Substitutions in a minibinder against a Bacteriovorax glutamine amidotransferase domain

The target was a glutamine amidotransferase domain-containing protein from Bacteriovorax, possibly represented here by a single domain.

Target sequence: MLDKILIIDFEDSFTYNIANVLYAHETSVQVLGHREFFSSLYFDELMKSSQKRALILGPGPGHPDEYIHYQEKIKLLMDKKNLFVMGICLGHQLMGKIAGRRVDYSRHQVHGQSELIEFKGRKIPVQRYNSLSVWEKEKEVDIQEFPRGVSYQFHPESIGTADNDIFFKDLLVFLE

Starting minibinder, 63 residues: MLTEEEVVELFRELLEQEDPKNPEEQKEVKSVALNIALRGLPYPVLESIFKELNEVAEEVFSR

Predicted complex (target, then binder):
């Protein structure tokens, strides 16, 4: 029943842009609502599976504290060795909180602006829509790295982000 | 909730009504249309519908 890539929708207007970027890479992708995934057999089936998969905690409105009741399940998913976990925007903030980082208001709130970020030795224009940030002391953390995962505060799936594919490459390589 | 056939038709209608002229407008219109139409399906939304919607977009934009 599970595809190779599971995208968890936290009720964002553009969640399906993630699926559309990934569809072109000859892999299977499905989108699940957060309530259905965490409160149904899908979570249990994923945890029992020995197949390599990826889970994307997608964007969504509001504060990650609205979803922190999923914390224990997300921690289990992040610890699962055959699962790559990616967070985007809200998902990035959830993963940050679970890792012990603070989430608070951004120094400068950004609504639909293109911004250059440094990624793998390149400067890449990306779209941002966040009023909240993950903080390490006094610095905003736009990219978080985990043993089998990564998360981005910006929106790699947006049409306003150049070279969308580079941000999904580690996920796709993991699935090979 | 919509059927997959109703989603495909809604998506086609959204693309045809906007009639985008260049590749950048086509990307924008397609993104908006994908996210409007797919909301009509119950979860889970499966890969097969993405293939069908992308084929429709290619057809409409090639006119």
């Amino acid at each position: 029943m599970l595809d190779k890539i599971l995208i968890i929708d936290f009720e964002d207007s553009f969640t399906y842009n993630i699926a559309n970027v990934l569809y072109a890479h000859e892999t299977s992708v499905q989108v699940l609502g957060h309530r259905e995934f965490f409160s149904s057999l899908y979570f249990d089936e994923l945890m029992k599976s020995s197949q390599k998969r990826a889970l994307i905690l997608g964007p969504g409105p509001g504060h990650p504290d609205e979803y922190i009741h999923y914390q224990e399940k997300i921690k289990l998913l992040m610890d699962k060795k055959n699962l790559f976990v990616m967070g985007i925007c809200l998902g990035h903030q959830l993963m940050g909180k679970i890792a012990g980082r603070r989430v608070d208001y951004s120094r400068h709130q950004v609504h639909g602006q293109s911004e250059l970020i440094e990624f793998k030795g390149r400067k890449i224009p990306v779209q941002r829509y966040n009023s909240l940030s993950v903080w390490e002391k006094e610095k905003e953390v736009d990219i978080q790295e985990f043993p089998r995962g990564v998360s981005y505060q910006f929106h790699p799936e947006s049409i306003g982000t150049a070279d969308n594919d580079i941000f999904f490459k580690d996920l796709l390589v993991f699935l090979e | 909730m919509l059927t997959e056939e109703e989603v495909v038709e809604l998506f086609r209608e959204l693309l045809e009504q906007e009639d985008p002229k260049n590749p950048e407008e086509q990307k924008e219109v397609k993104s908006v249309a994908l996210n409007i139409a797919l909301r009509g399906l119950p979860y889970p939304v499966l890969e097969s519908i993405f293939k069908e919607l992308n084929e429709v977009a290619e057809e409409v934009f090639s006119r």

The site on the target comprised a helix bearing Y16, N17, A19, N20 and Y23, the D12–F14 loop before it, a strand running from S28 to G33, and nearby residues including D3, D9, E36 and I159. The binder faced it with helix 2, helix 3 and the loop between them. All structures and effects described here came from computation, and none was confirmed by experiment. Each mutant was compared with the parent, meaning the best design up to that point. Substitutions always refer to the binder.

Mutant 1. E47S shortened a residue at the start of helix 3 that lay against target S28 and V29 and shared a backbone hydrogen bond with V29. The substitution was predicted to be beneficial and was carried forward. Serine kept both interactions with V29, giving up only S28. Pairing with this strand through the backbone probably had no need of a long, charged side chain.

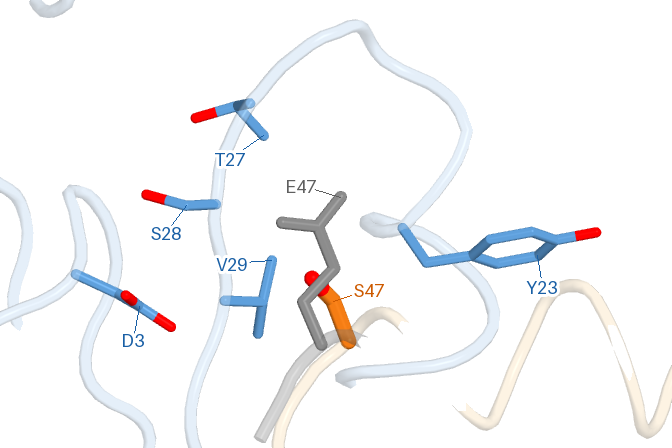
E47S near target S28 and V29, with the old side chain in gray, the new one in orange and target residues in blue. Dashes in these pictures mark polar contacts in a single prediction; the text follows the consensus of the predictions, so the two can differ.

Mutant 2. Y43R replaced a loop tyrosine that hydrogen-bonded to target D9 and rested against V31, L32, G33 and E36. The predicted effect was deleterious, and the parent was kept. Arginine formed a salt bridge with target D9 and a hydrogen bond to Y16 but left V31, L32 and G33. The charge pair apparently could not make up for a flat ring covering the strand.

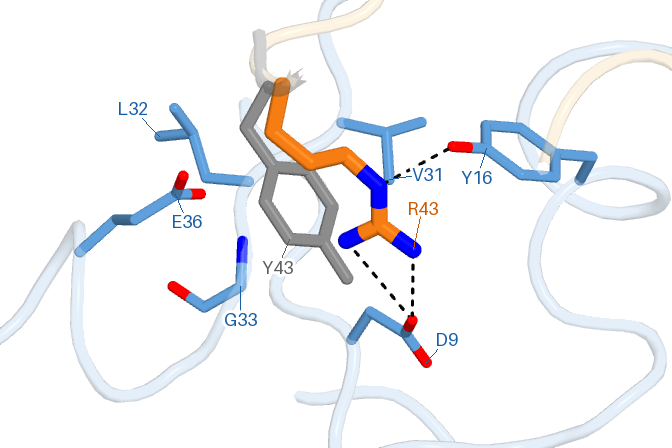
Y43R with target D9, Y16, V31, L32, G33 and E36.

Mutant 3. R39H altered a helix 2 arginine that formed a salt bridge with target D9, hydrogen-bonded to the D12 backbone and touched Y16. Predicted to be strongly deleterious, it was dropped. Histidine still hydrogen-bonded to both aspartates, but the salt bridge was gone and binder N54 lost hold of target Y23. A shorter, mostly uncharged side chain was probably a poor partner for this acidic patch.

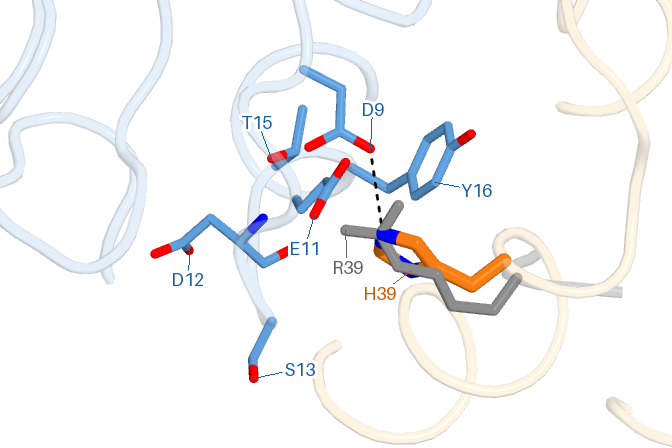
R39H beside target D9, D12, S13 and Y16.

Mutant 4. S31P put proline in helix 2 in place of a serine hydrogen-bonded to target N17. This was predicted to be highly deleterious and was not kept. The mutant could not be placed reliably on the target, so its contacts were unknown. Proline lacks both the hydroxyl and the backbone NH, and may have distorted the helix as well as removing the bond.

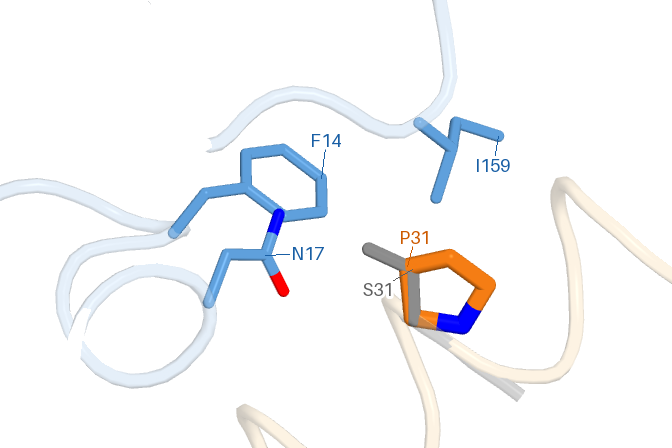
S31P laid onto the parent's pose, near target F14, N17 and I159.

Mutant 5. Y43K exchanged the tyrosine spanning target D9, V31–G33 and E36 for lysine. The prediction was deleterious, so tyrosine stayed. Lysine made a salt bridge with target D9 and touched L32, but lost V31, G33 and E36. As with arginine, a flexible cation seemed to cover this surface less well than the ring.

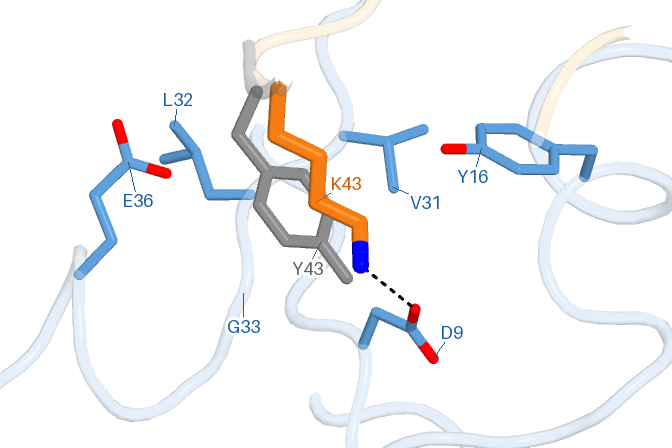
Y43K with target D9, V31, L32, G33 and E36.

Mutant 6. K30P changed a helix 2 lysine that only grazed target N20. The mutant was set aside after a strongly deleterious prediction. No dependable binding arrangement emerged for it. Since the lysine contributed so little contact, the likelier cause was proline disrupting the helix that carried much of the interface.

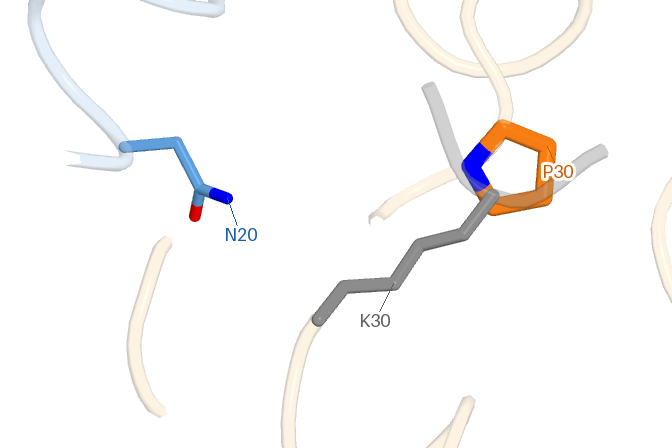
K30P superimposed on the parent's pose, next to target N20.

Mutant 7. L46H replaced a loop leucine in marginal contact with target D3, V29 and Q30. It was predicted to be beneficial, giving a new parent with E47S+L46H. Histidine hydrogen-bonded to target D3 and settled against Q30, while binder S47 gained a hydrogen bond to the target V29 backbone and a contact with Y23. A polar ring probably suited these polar neighbors better than leucine had.

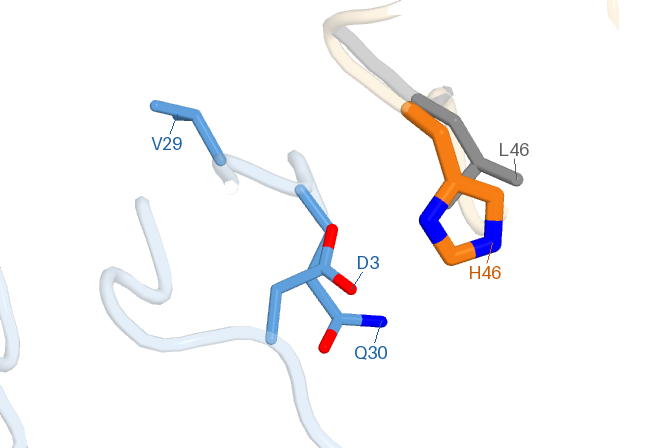
L46H among target D3, V29 and Q30.

Mutant 8. N35M changed a helix 2 asparagine that nestled against target S13, F14 and Y16 and hydrogen-bonded to N17 and the backbones of T15 and Y16. A large deleterious effect was predicted, and the parent stood. Methionine touched only target S13 and F14 and made none of those bonds. Binder V32 and L34 also lost their contacts with target F14 and Y16, respectively. The start of the target helix appeared to need a compact polar partner.

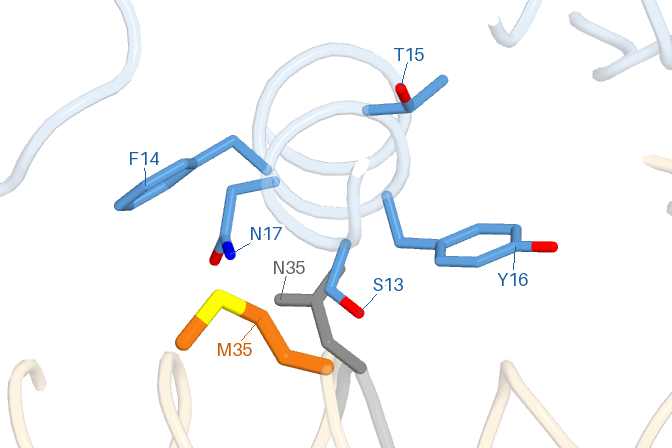
N35M against target S13 through N17.

Mutant 9. N35E placed glutamate at the same position, where asparagine bonded to target T15, Y16 and N17. It too was predicted to be strongly deleterious and was discarded. Glutamate kept the local contacts and even added a bond to the target N17 backbone, so its own contacts did not explain the result. Binder V32 and L34 again lost target F14 and Y16, suggesting that a longer side chain displaced helix 2. Partly burying a charge may have added to the cost.

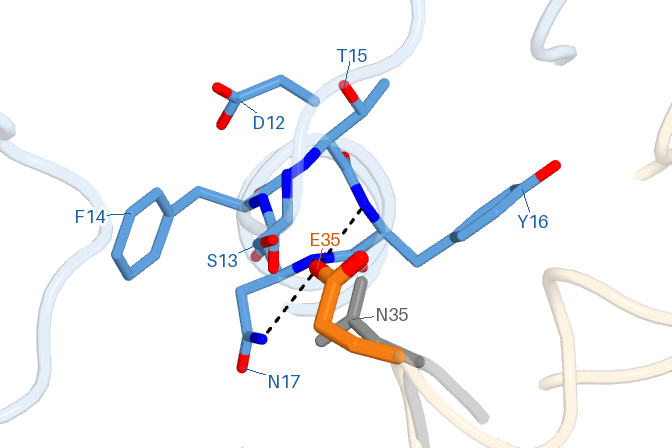
N35E with target D12 through N17.

Mutant 10. S31Y put a large aromatic residue in place of the helix 2 serine bonded to target N17. The predicted outcome was strongly deleterious, and serine was retained. Tyrosine reached target F14, N17, S158 and I159, but the hydrogen bond disappeared and binder L34 came away from target Y16. Taken with S31P, this suggested that a small hydrogen-bonding residue mattered more here than added surface.

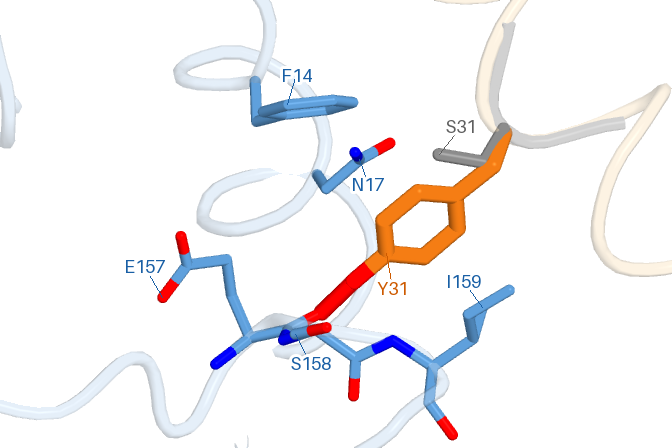
S31Y near target F14, N17, S158 and I159.

Mutant 11. E28Q removed the charge from a helix 2 glutamate lying against target I159. The substitution was predicted to be neutral and was not adopted. Glutamine made the same contact, and a few gains and losses elsewhere had no clear net effect. The charge seemed unimportant at this edge of the site.

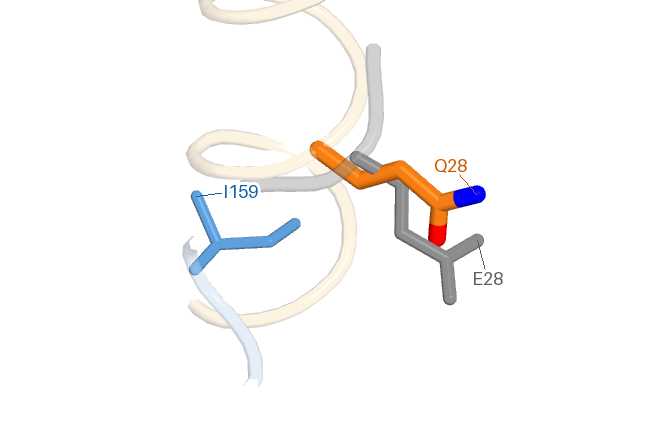
E28Q beside target I159.

Mutant 12. Y43K was tried again, now in the parent containing H46, where the tyrosine bonded to target D9 and covered V31, L32 and G33. Once more it was predicted to be deleterious and was left out. Lysine paired with target D9 and touched L32 and G33, but not V31, and binder N35 lost its bond to the target T15 backbone. Every mutant at this position had lost V31, which pointed to the value of the ring's coverage.

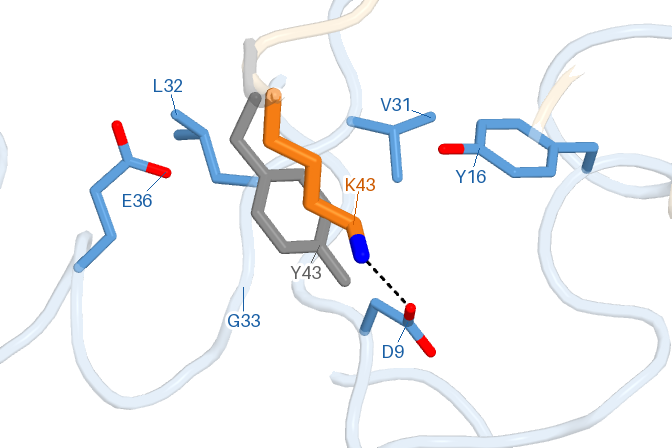
Y43K with target D9, Y16, V31, L32 and G33.

Mutant 13. F50V reduced a helix 3 phenylalanine that sat against target Y16, A19, N20 and Y23. A beneficial effect was predicted, and E47S+L46H+F50V became the parent. Valine gave up target Y16 but kept the other contacts, and binder K51 regained a contact with target Y23. The smaller hydrophobic side chain may have let the two helices fit together more comfortably.

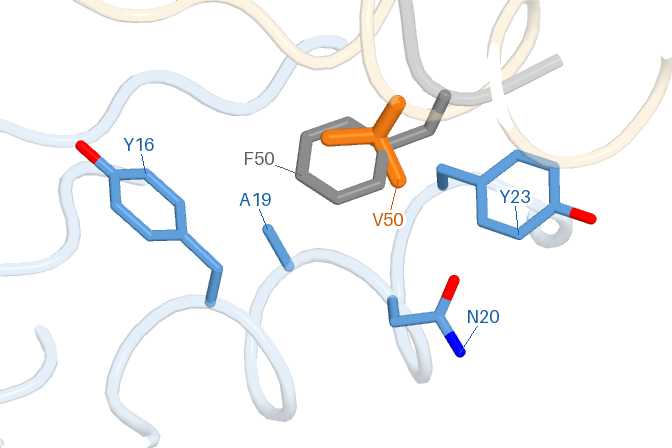
F50V facing target Y16, A19, N20 and Y23.

Mutant 14. E28Y introduced an aromatic ring where glutamate touched target I159. The prediction was neutral, leaving the parent unchanged. Tyrosine also touched I159 and gained nothing further. Since acid, amide and aromatic side chains fared alike, this position appeared tolerant.

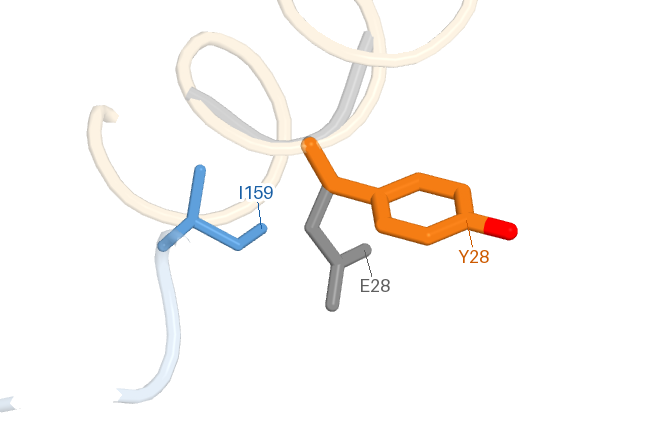
E28Y next to target I159.

Mutant 15. N54H changed a helix 3 asparagine that hydrogen-bonded to target N20 and leaned on Y23. This mutant was predicted to be deleterious and went no further. Histidine kept both contacts and added a hydrogen bond to target Y23. However, binder L34 lost target N20, V50 lost target A19, and S47 lost one bond to the target V29 backbone. The bulkier ring probably gained its bond at the expense of the surrounding fit.

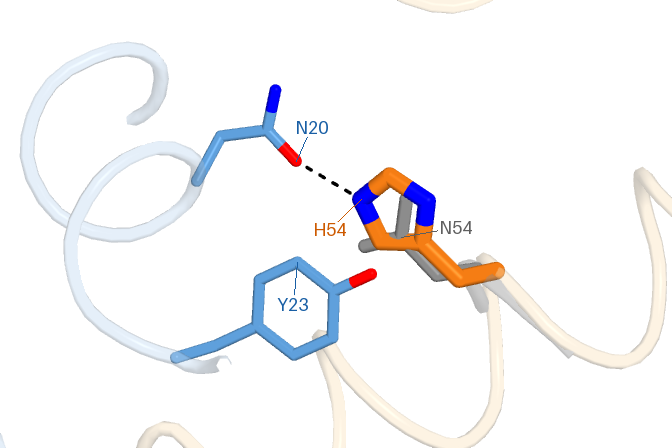
N54H with target N20 and Y23.

Mutant 16. R39I replaced the arginine that held target D9 by a salt bridge and the D12 backbone by a hydrogen bond. With a deleterious effect predicted, arginine remained. Isoleucine made neither interaction and merely brushed target S13 and Y16. Both substitutions here removed the salt bridge, a likely shared cause, although the contacts did not explain why histidine had cost its parent more.

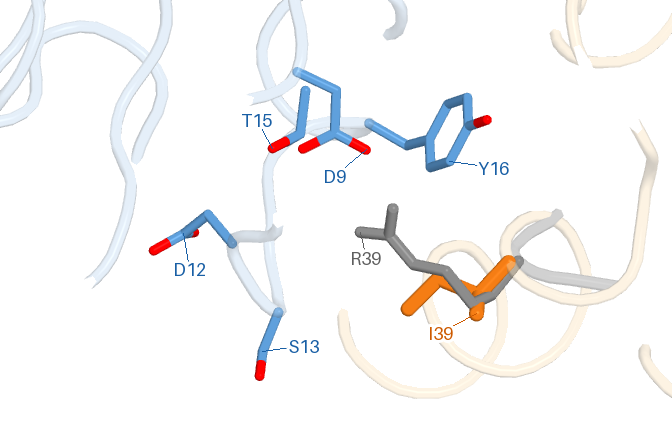
R39I near target D9, D12, S13 and Y16.

Mutant 17. N35F substituted phenylalanine for the asparagine that touched target S13, F14 and Y16 and bonded to N17 and the Y16 backbone. It was predicted to be highly deleterious and was rejected. The ring contacted only target S13. Binder V32 and L34 lost their aromatic partners, and binder R39 lost its salt bridge to target D9. All the replacements for N35 were larger and loosened neighboring contacts, consistent with a tight space.

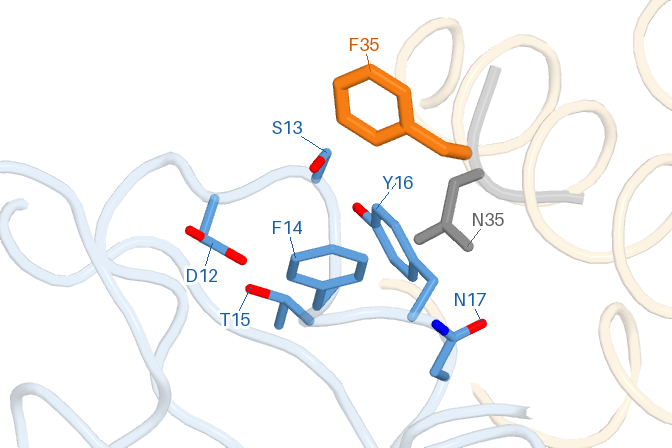
N35F with target D12 through N17.

The best design overall was E47S+L46H+F50V. It was predicted to be far better than the starting binder, with a confidently modelled interface.

Final sequence: MLTEEEVVELFRELLEQEDPKNPEEQKEVKSVALNIALRGLPYPVHSSIVKELNEVAEEVFSR

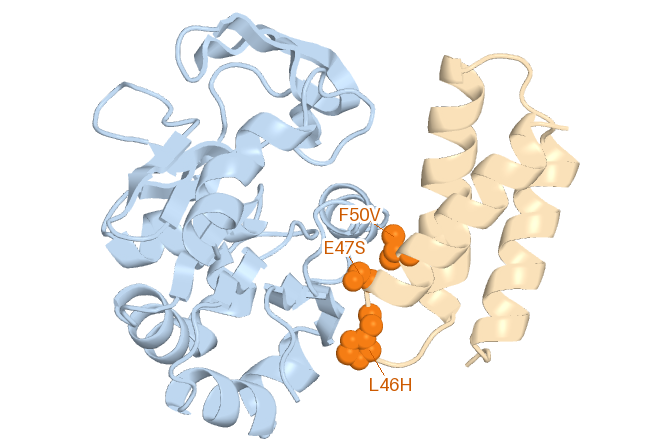
The final complex, with the target in pale blue, the binder in pale orange and the side chains that differ from the start as orange spheres.

Against this target, the predictions favored a helix 2 anchored by precisely sized polar residues: serine at binder position 31 for target N17, asparagine at 35 for the start of the target helix, and arginine at 39 for target D9 and D12. In the binder loop, they favored tyrosine at 43, bonding to target D9 while covering V31–G33, and histidine at 46 for target D3. Binder V45 and S47 paired with the target strand through their backbones. Helix 3 did best with modest side chains: serine at 47, valine at 50 against target A19, N20 and Y23, and asparagine at 54 for target N20. Binder position 28 was permissive. The predictions disfavored proline in helix 2, larger residues at 31, 35 and 54, loss of the positive charge at 39, and trading the ring at 43 for a salt bridge.